Scientist: A tryptophan on the target, an archaeal winged helix-turn-helix transcriptional regulator, meets both helices of our 72-residue minibinder.

The target sequence is MDEELSGKRKEIYDYIQEHPGSHLREMARNLDLAIGEIQYHLDVLEKKGYIVSKRMGLYKRFYPSKMFGERQKEIMGILSQETPRKILLFLLHKPGASHREIAEFARLSAPTVTWHMKRLADIGLVEAKREGRSVKYYIKGSATDIEKIMKSYYPTFWERWADRFAEMWLDLSAYKEKEMQEDD

The starting binder is GLEEEIEELKREFYNLEQQFIKAYKEFFRRVGSLTSKEFIDAMFLMEIIVSEAIETLNEIKEAQKELAEAQQ

Here is the predicted structure of the unmutated complex.
Amino acid sequence: MDEELSGKRKEIYDYIQEHPGSHLREMARNLDLAIGEIQYHLDVLEKKGYIVSKRMGLYKRFYPSKMFGERQKEIMGILSQETPRKILLFLLHKPGASHREIAEFARLSAPTVTWHMKRLADIGLVEAKREGRSVKYYIKGSATDIEKIMKSYYPTFWERWADRFAEMWLDLSAYKEKEMQEDD
Amino acid sequence: GLEEEIEELKREFYNLEQQFIKAYKEFFRRVGSLTSKEFIDAMFLMEIIVSEAIETLNEIKEAQKELAEAQQ
């Protein structure tokens, strides 16, 4: 399998490993390759089991095959939810955050934070450590696996939010025009 | 008054949008060269900006609804 990956096909495969969730036109632009050439190699890679594709929003996106293991799907499911995603990112940014710090950051009640932390602990993403009279929270094990999954998630997320900011601005402008007809 | 509050919130939303665009362009330009910490910090920053923008948008919509009701 590894010996069959060389030249352009290996470049495309390596790109997908570094940028999971990339779509065809993005790869063509960034690798400076013709659409048809990339499509051909993607078809071969998928047929041989190196990658998988999934339609996400408007685009068919490509992922390494091993990324769709049950654990990776579970983590991606969690990251698709705003609150647990924000909590995980907060703990990566500030390891050892207290329950109160998490509640303040996420703007959640203490019971709601407890519920989320239990779920994240049950899937093995966070751990609680008692430090004196307080409990502190850490990312459990290696942050590298979560970082890799976040690398596939956040480019798509930011792309959507760039579009969403434009949509939200248009909504505000349209509402203003409706309320203030003939501003000029 | 309420109209002044709405305009101030719209200015805040615009500032958050500009902060997001700046952070997004910087992240996209550097994504291949970021250290793990820089990557995490960039994601954290943009998540905060998005969260604040959503909250500001909701405040604008709530104030606009209140203004419309007061003008009935």

Colleague: That is the target's Trp158, part of a helical, aromatic surface with Trp161 and Phe165. The structures and binding changes here all come from computation, not measurement.

Scientist: Should I prioritize Glu52Gln when choosing which binders to make?

Colleague: No particular reason; predicted binding is about unchanged. Neither side chain at this second-helix position keeps a steady contact with the target, which may be why removing the charge matters little. The starting design remains the incumbent.

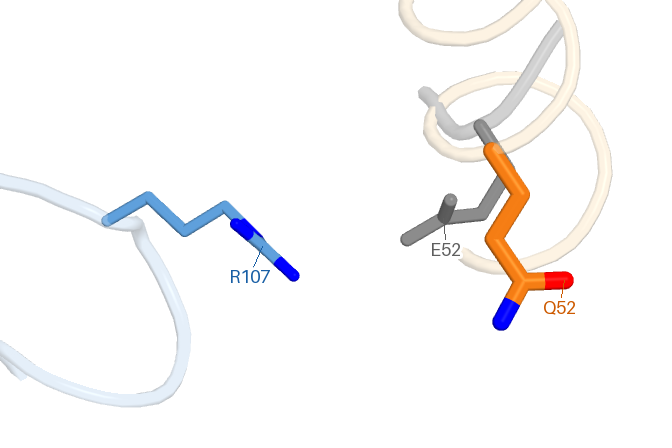
Glu52Gln is shown with target Arg107, with the old side chain in gray, the new one in orange and the target residue in blue. In every panel, a dashed line is a polar contact in that particular model; the discussion ignores those that don't recur across predictions.

Scientist: Does Leu57Tyr compromise recognition of the target?

Colleague: No, predicted recognition improves greatly, making this variant the incumbent. The second-helix leucine rests against the target's Met168 and Leu172. Tyrosine keeps both contacts and also reaches the target's Asp171, forming a hydrogen bond. A ring tipped with a hydroxyl seems to suit this greasy patch with its polar edge, even though binder Ser36 loses its hydrogen bond to target Glu147.

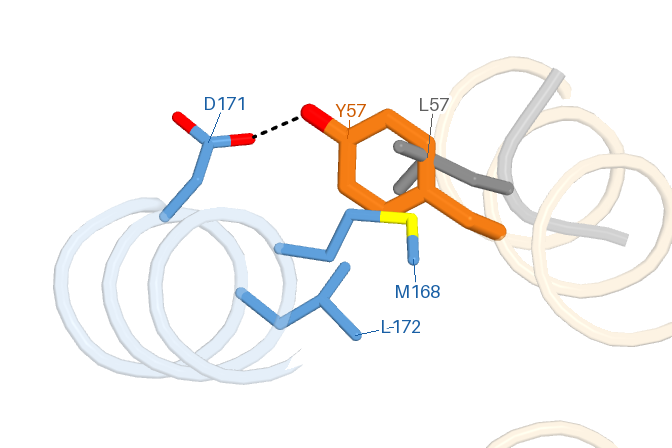
Leu57Tyr is shown with target Met168, Asp171 and Leu172.

Scientist: Is the Lys10Trp variant's binding stronger or weaker?

Colleague: Neither; it is predicted to be about equal. The first-helix lysine has no lasting target contact, while tryptophan lies against the target's Trp169 and Leu172. The added contact brings no clear benefit, so lysine stays.

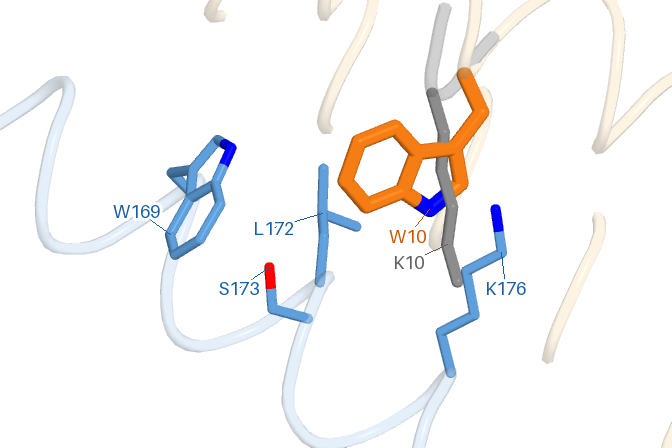
Lys10Trp is shown with target Trp169, Leu172, Ser173 and Lys176.

Scientist: Would Tyr24Arg with Ile54Glu likely compromise the binder's hold?

Colleague: Unlikely; the hold is predicted to tighten, and both mutations join the incumbent. On the first helix, arginine leans on the target's Trp158 as tyrosine does. On the second, glutamate keeps isoleucine's contact with target Met168 and adds a salt bridge to target Arg164, though it sits near the target's similarly charged Glu82. The bridge may outweigh that repulsion, but neither mutation can be credited alone.

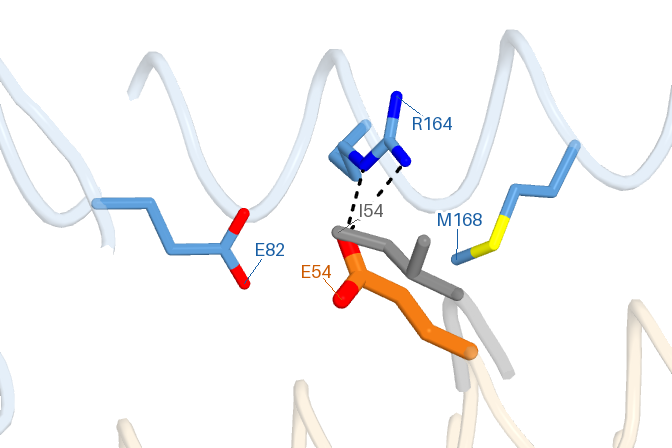
Ile54Glu is shown with target Glu82, Arg164 and Met168.

Scientist: Suppose I say Ile48Val would impair recognition. True?

Colleague: Not true; modelled recognition stays steady. On the second helix, isoleucine only grazes the target's Phe105, while the smaller valine settles against it. Contacts elsewhere are both gained and lost, with no evident net benefit. The incumbent keeps isoleucine.

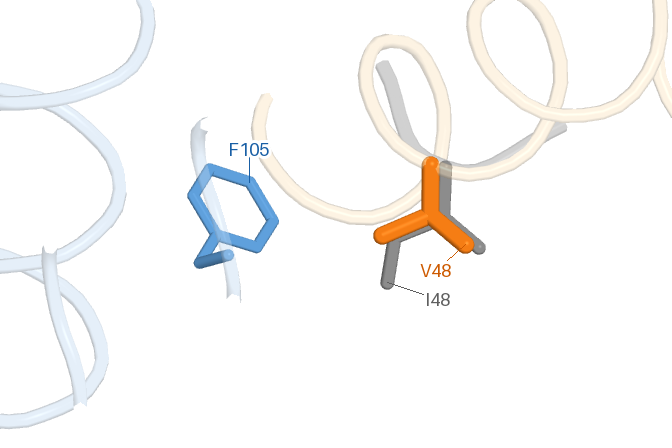
Ile48Val is shown with target Phe105.

Scientist: Would Arg24Trp with Lys65Met make the binder better?

Colleague: Probably not; it looks worse in the prediction, so neither is kept. Tryptophan contacts the target's Trp158, as arginine does. Methionine, late in the second helix, loses lysine's faint touch on target Tyr175, and binder Glu55 comes away from target Arg107. Those losses may contribute, but the two mutations' effects cannot be separated.

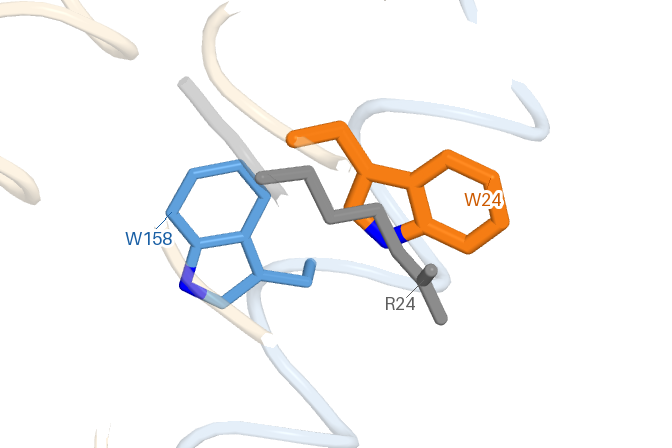
Arg24Trp is shown with target Trp158.

Scientist: Should I put Phe44Gln high among the binders to make?

Colleague: No, deprioritize it; predicted binding falls. This second-helix phenylalanine nestles against the target's Leu89, Phe90, His93 and Phe105, all of which glutamine merely brushes. The binder's Phe27, Phe28 and Val31 also lose contact with target Tyr154. Despite some new contacts elsewhere, a polar amide seems a poor substitute for a ring on this largely hydrophobic patch. Phenylalanine stays.

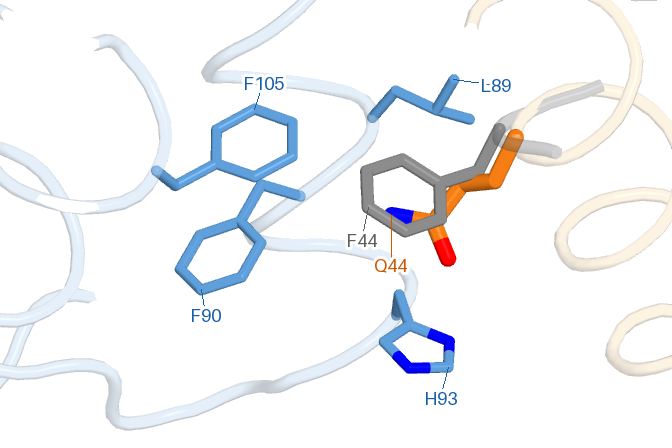
Phe44Gln is shown with target Leu89, Phe90, His93 and Phe105.

Scientist: Does Ala53Ile compromise recognition?

Colleague: Yes, recognition is predicted to suffer. Either side chain meets the target's Phe165 from the second helix, but with isoleucine the binder's Phe13 and Glu17 lose that ring, and its Met43 loses target Trp161. The bulkier, branched residue may crowd its neighbors out of place. The incumbent keeps alanine.

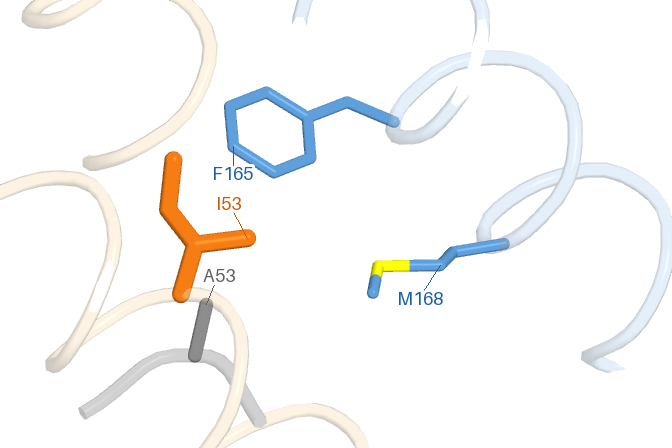
Ala53Ile is shown with target Phe165 and Met168.

Scientist: Which word fits the Glu47Trp variant's binding, stronger or weaker?

Colleague: Weaker, by a large predicted margin. This second-helix glutamate forms a salt bridge with the target's Arg85 and lies against its Lys86, Leu89 and Trp161. Tryptophan contacts the target's Arg85, Leu89, Met150 and Trp161 but cannot form the bridge, and binder Ser51 loses a hydrogen bond to target Lys86. Hydrophobic bulk apparently cannot replace an acid beside these basic residues, so glutamate stays.

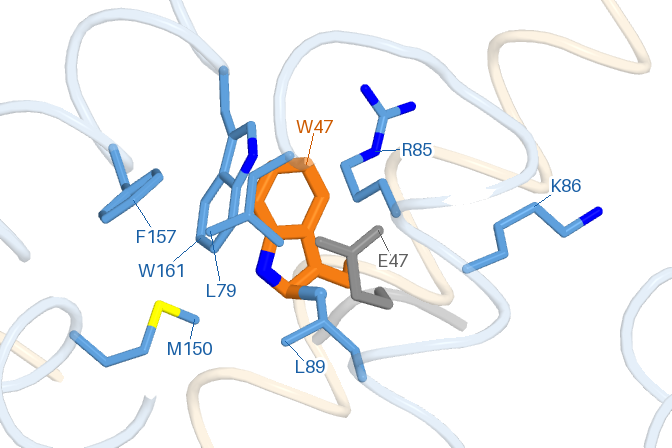
Glu47Trp is shown with target residues including Arg85, Lys86, Leu89, Met150 and Trp161.

Scientist: Would Met46Gly be likely to loosen the hold on the target?

Colleague: Unlikely; the computed hold tightens, and this variant becomes the incumbent. Methionine presses on the target's Trp158 and Trp161 from the second helix, whereas glycine hardly reaches them. Meanwhile, binder Val50 gains contact with target Arg164. Glycine usually destabilizes a helix, and the contacts do not fully explain the gain; perhaps removing the side chain lets the surfaces fit more closely.

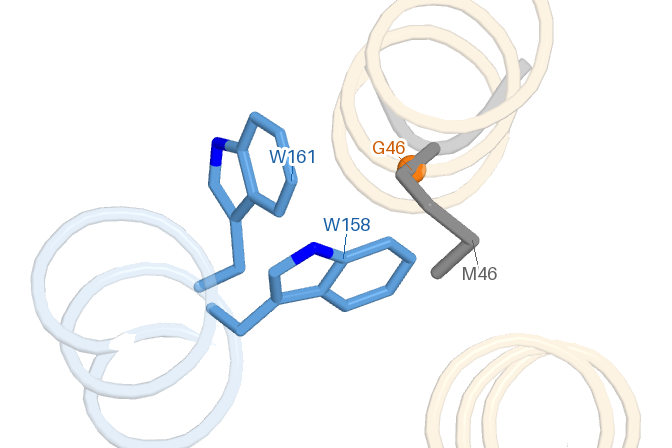
Met46Gly is shown with target Trp158 and Trp161.

Scientist: True or not: Lys61Gln would impair recognition?

Colleague: Not true; recognition is expected to hold steady. The second-helix lysine forms a salt bridge with the target's Asp171, while glutamine has no consistent target partner. This bridge therefore seems to contribute little. The incumbent is unchanged.

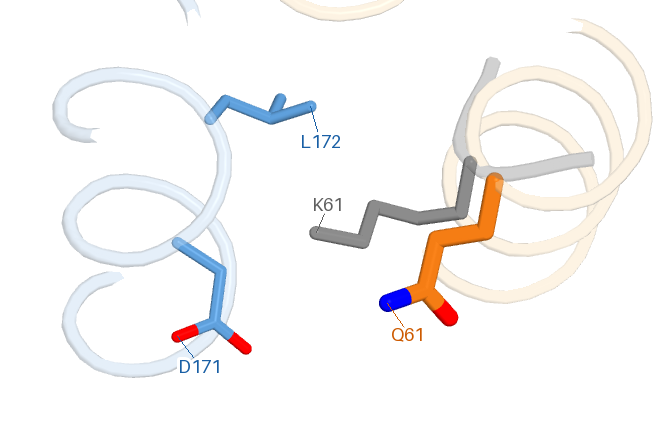
Lys61Gln is shown with target Asp171 and Leu172.

Scientist: Would Ser51Trp improve the binder?

Colleague: Probably not; predicted binding is worse. On the second helix, serine lightly touches the target's Lys86 and Arg107. Tryptophan lies against both, plus the target's Phe105 and Ala106. The added contacts do not explain the decline, though a large ring may fit awkwardly beside those charged side chains. Serine stays.

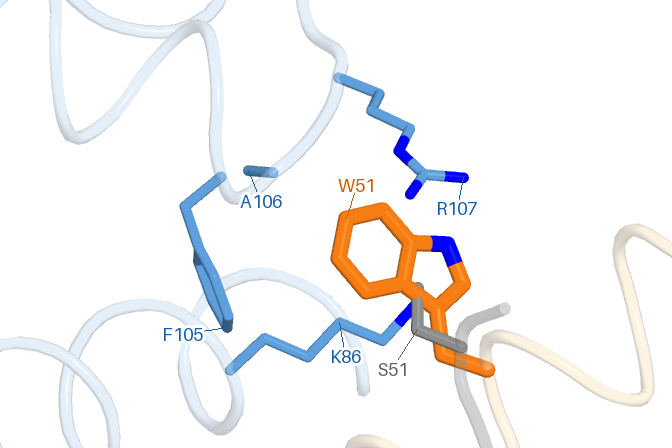
Ser51Trp is shown with target Lys86, Phe105, Ala106 and Arg107.

Scientist: Does Phe13Leu compromise recognition of the target?

Colleague: No, predicted recognition is essentially unaffected. The first-helix phenylalanine spans the target's Phe165, Met168, Trp169 and Leu172, and leucine retains only Trp169. Binder Ile49 and Val50 lose contacts too. New ones, from binder Lys10 to target Trp169 and binder Ala53 to target Met168, may compensate. The incumbent keeps phenylalanine.

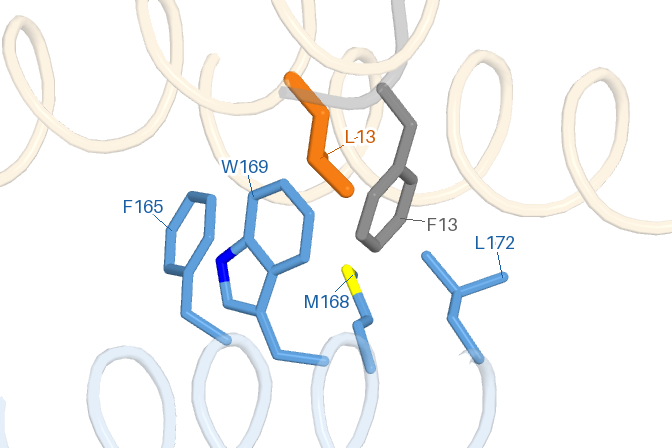
Phe13Leu is shown with target Phe165, Met168, Trp169 and Leu172.

Scientist: With Glu5Arg and Gln64Met together, is binding stronger or weaker?

Colleague: Neither; the prediction is about equal. Position 5, early in the first helix, has no steady target contact with either charge. At position 64 on the second, methionine rests on the target's Tyr175 just as glutamine does. That similarity fits the outcome, and neither mutation is carried forward.

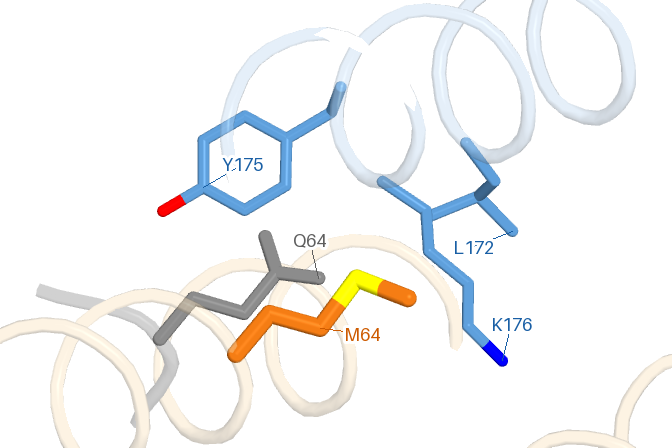
Gln64Met is shown with target Leu172, Tyr175 and Lys176.

Scientist: Would Gly46Leu likely compromise the binder's hold?

Colleague: Yes, the modelled hold weakens. Where glycine skims the target's Trp158 and Trp161, leucine bears on Trp158. Despite gains elsewhere, the binder's Phe20, Phe27 and Met43 lose their respective contacts with target Ala162, Trp158 and Trp161. Both leucine and methionine trail glycine, suggesting that bulk here hinders the overall fit. Glycine stays.

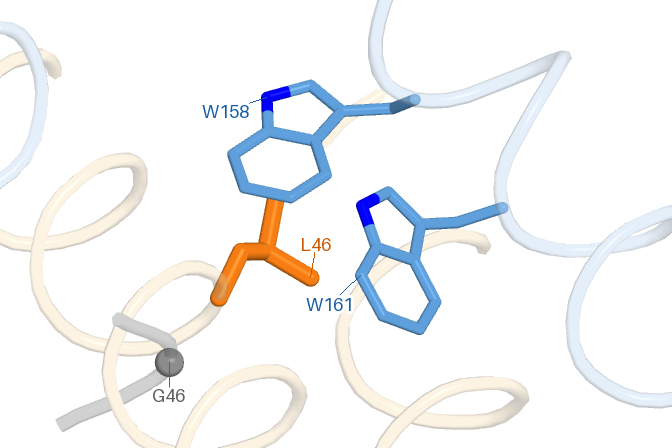
Gly46Leu is shown with target Trp158 and Trp161.

Scientist: Which variant ranks best overall?

Colleague: The one carrying Tyr24Arg, Met46Gly, Ile54Glu and Leu57Tyr. Its predicted binding is far better than the starting design's, and its interface is modelled with confidence.

Its sequence is GLEEEIEELKREFYNLEQQFIKARKEFFRRVGSLTSKEFIDAMFLGEIIVSEAEETYNEIKEAQKELAEAQQ

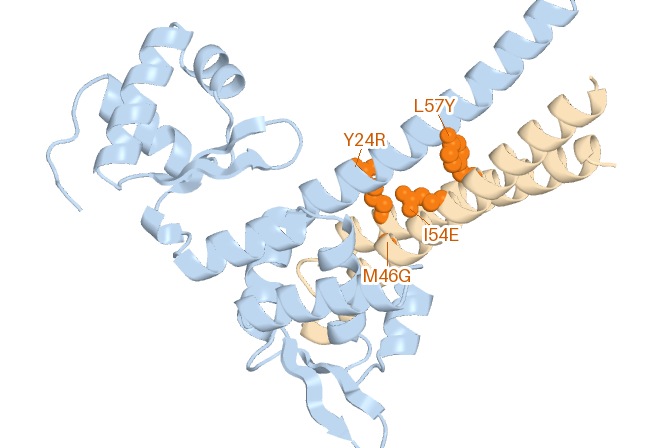
The final complex shows the target in pale blue and the binder in pale orange, with side chains that differ from the start as orange spheres.

Scientist: So what does this target want from a binder?

Colleague: The predictions favor a largely hydrophobic face with well-placed polar partners. The binder's Phe20, Phe27, Phe28, Met43 and Val50 cover the aromatic surface around target Trp158, though no variant changes them. The clearest preferences are tyrosine at binder position 57, combining packing with a hydrogen bond to target Asp171; glutamate at 47, paired with target Arg85; and phenylalanine at 44, against the patch around target Phe90. Binder Arg24 and Glu54 are favored as a pair.

The predictions also favor keeping the binder's Gly46, Ser51 and Ala53 small. They argue against adding bulk there, trading the acid at 47 for a large ring, or swapping the ring at 44 for a polar amide, even when the replacement brings new contacts.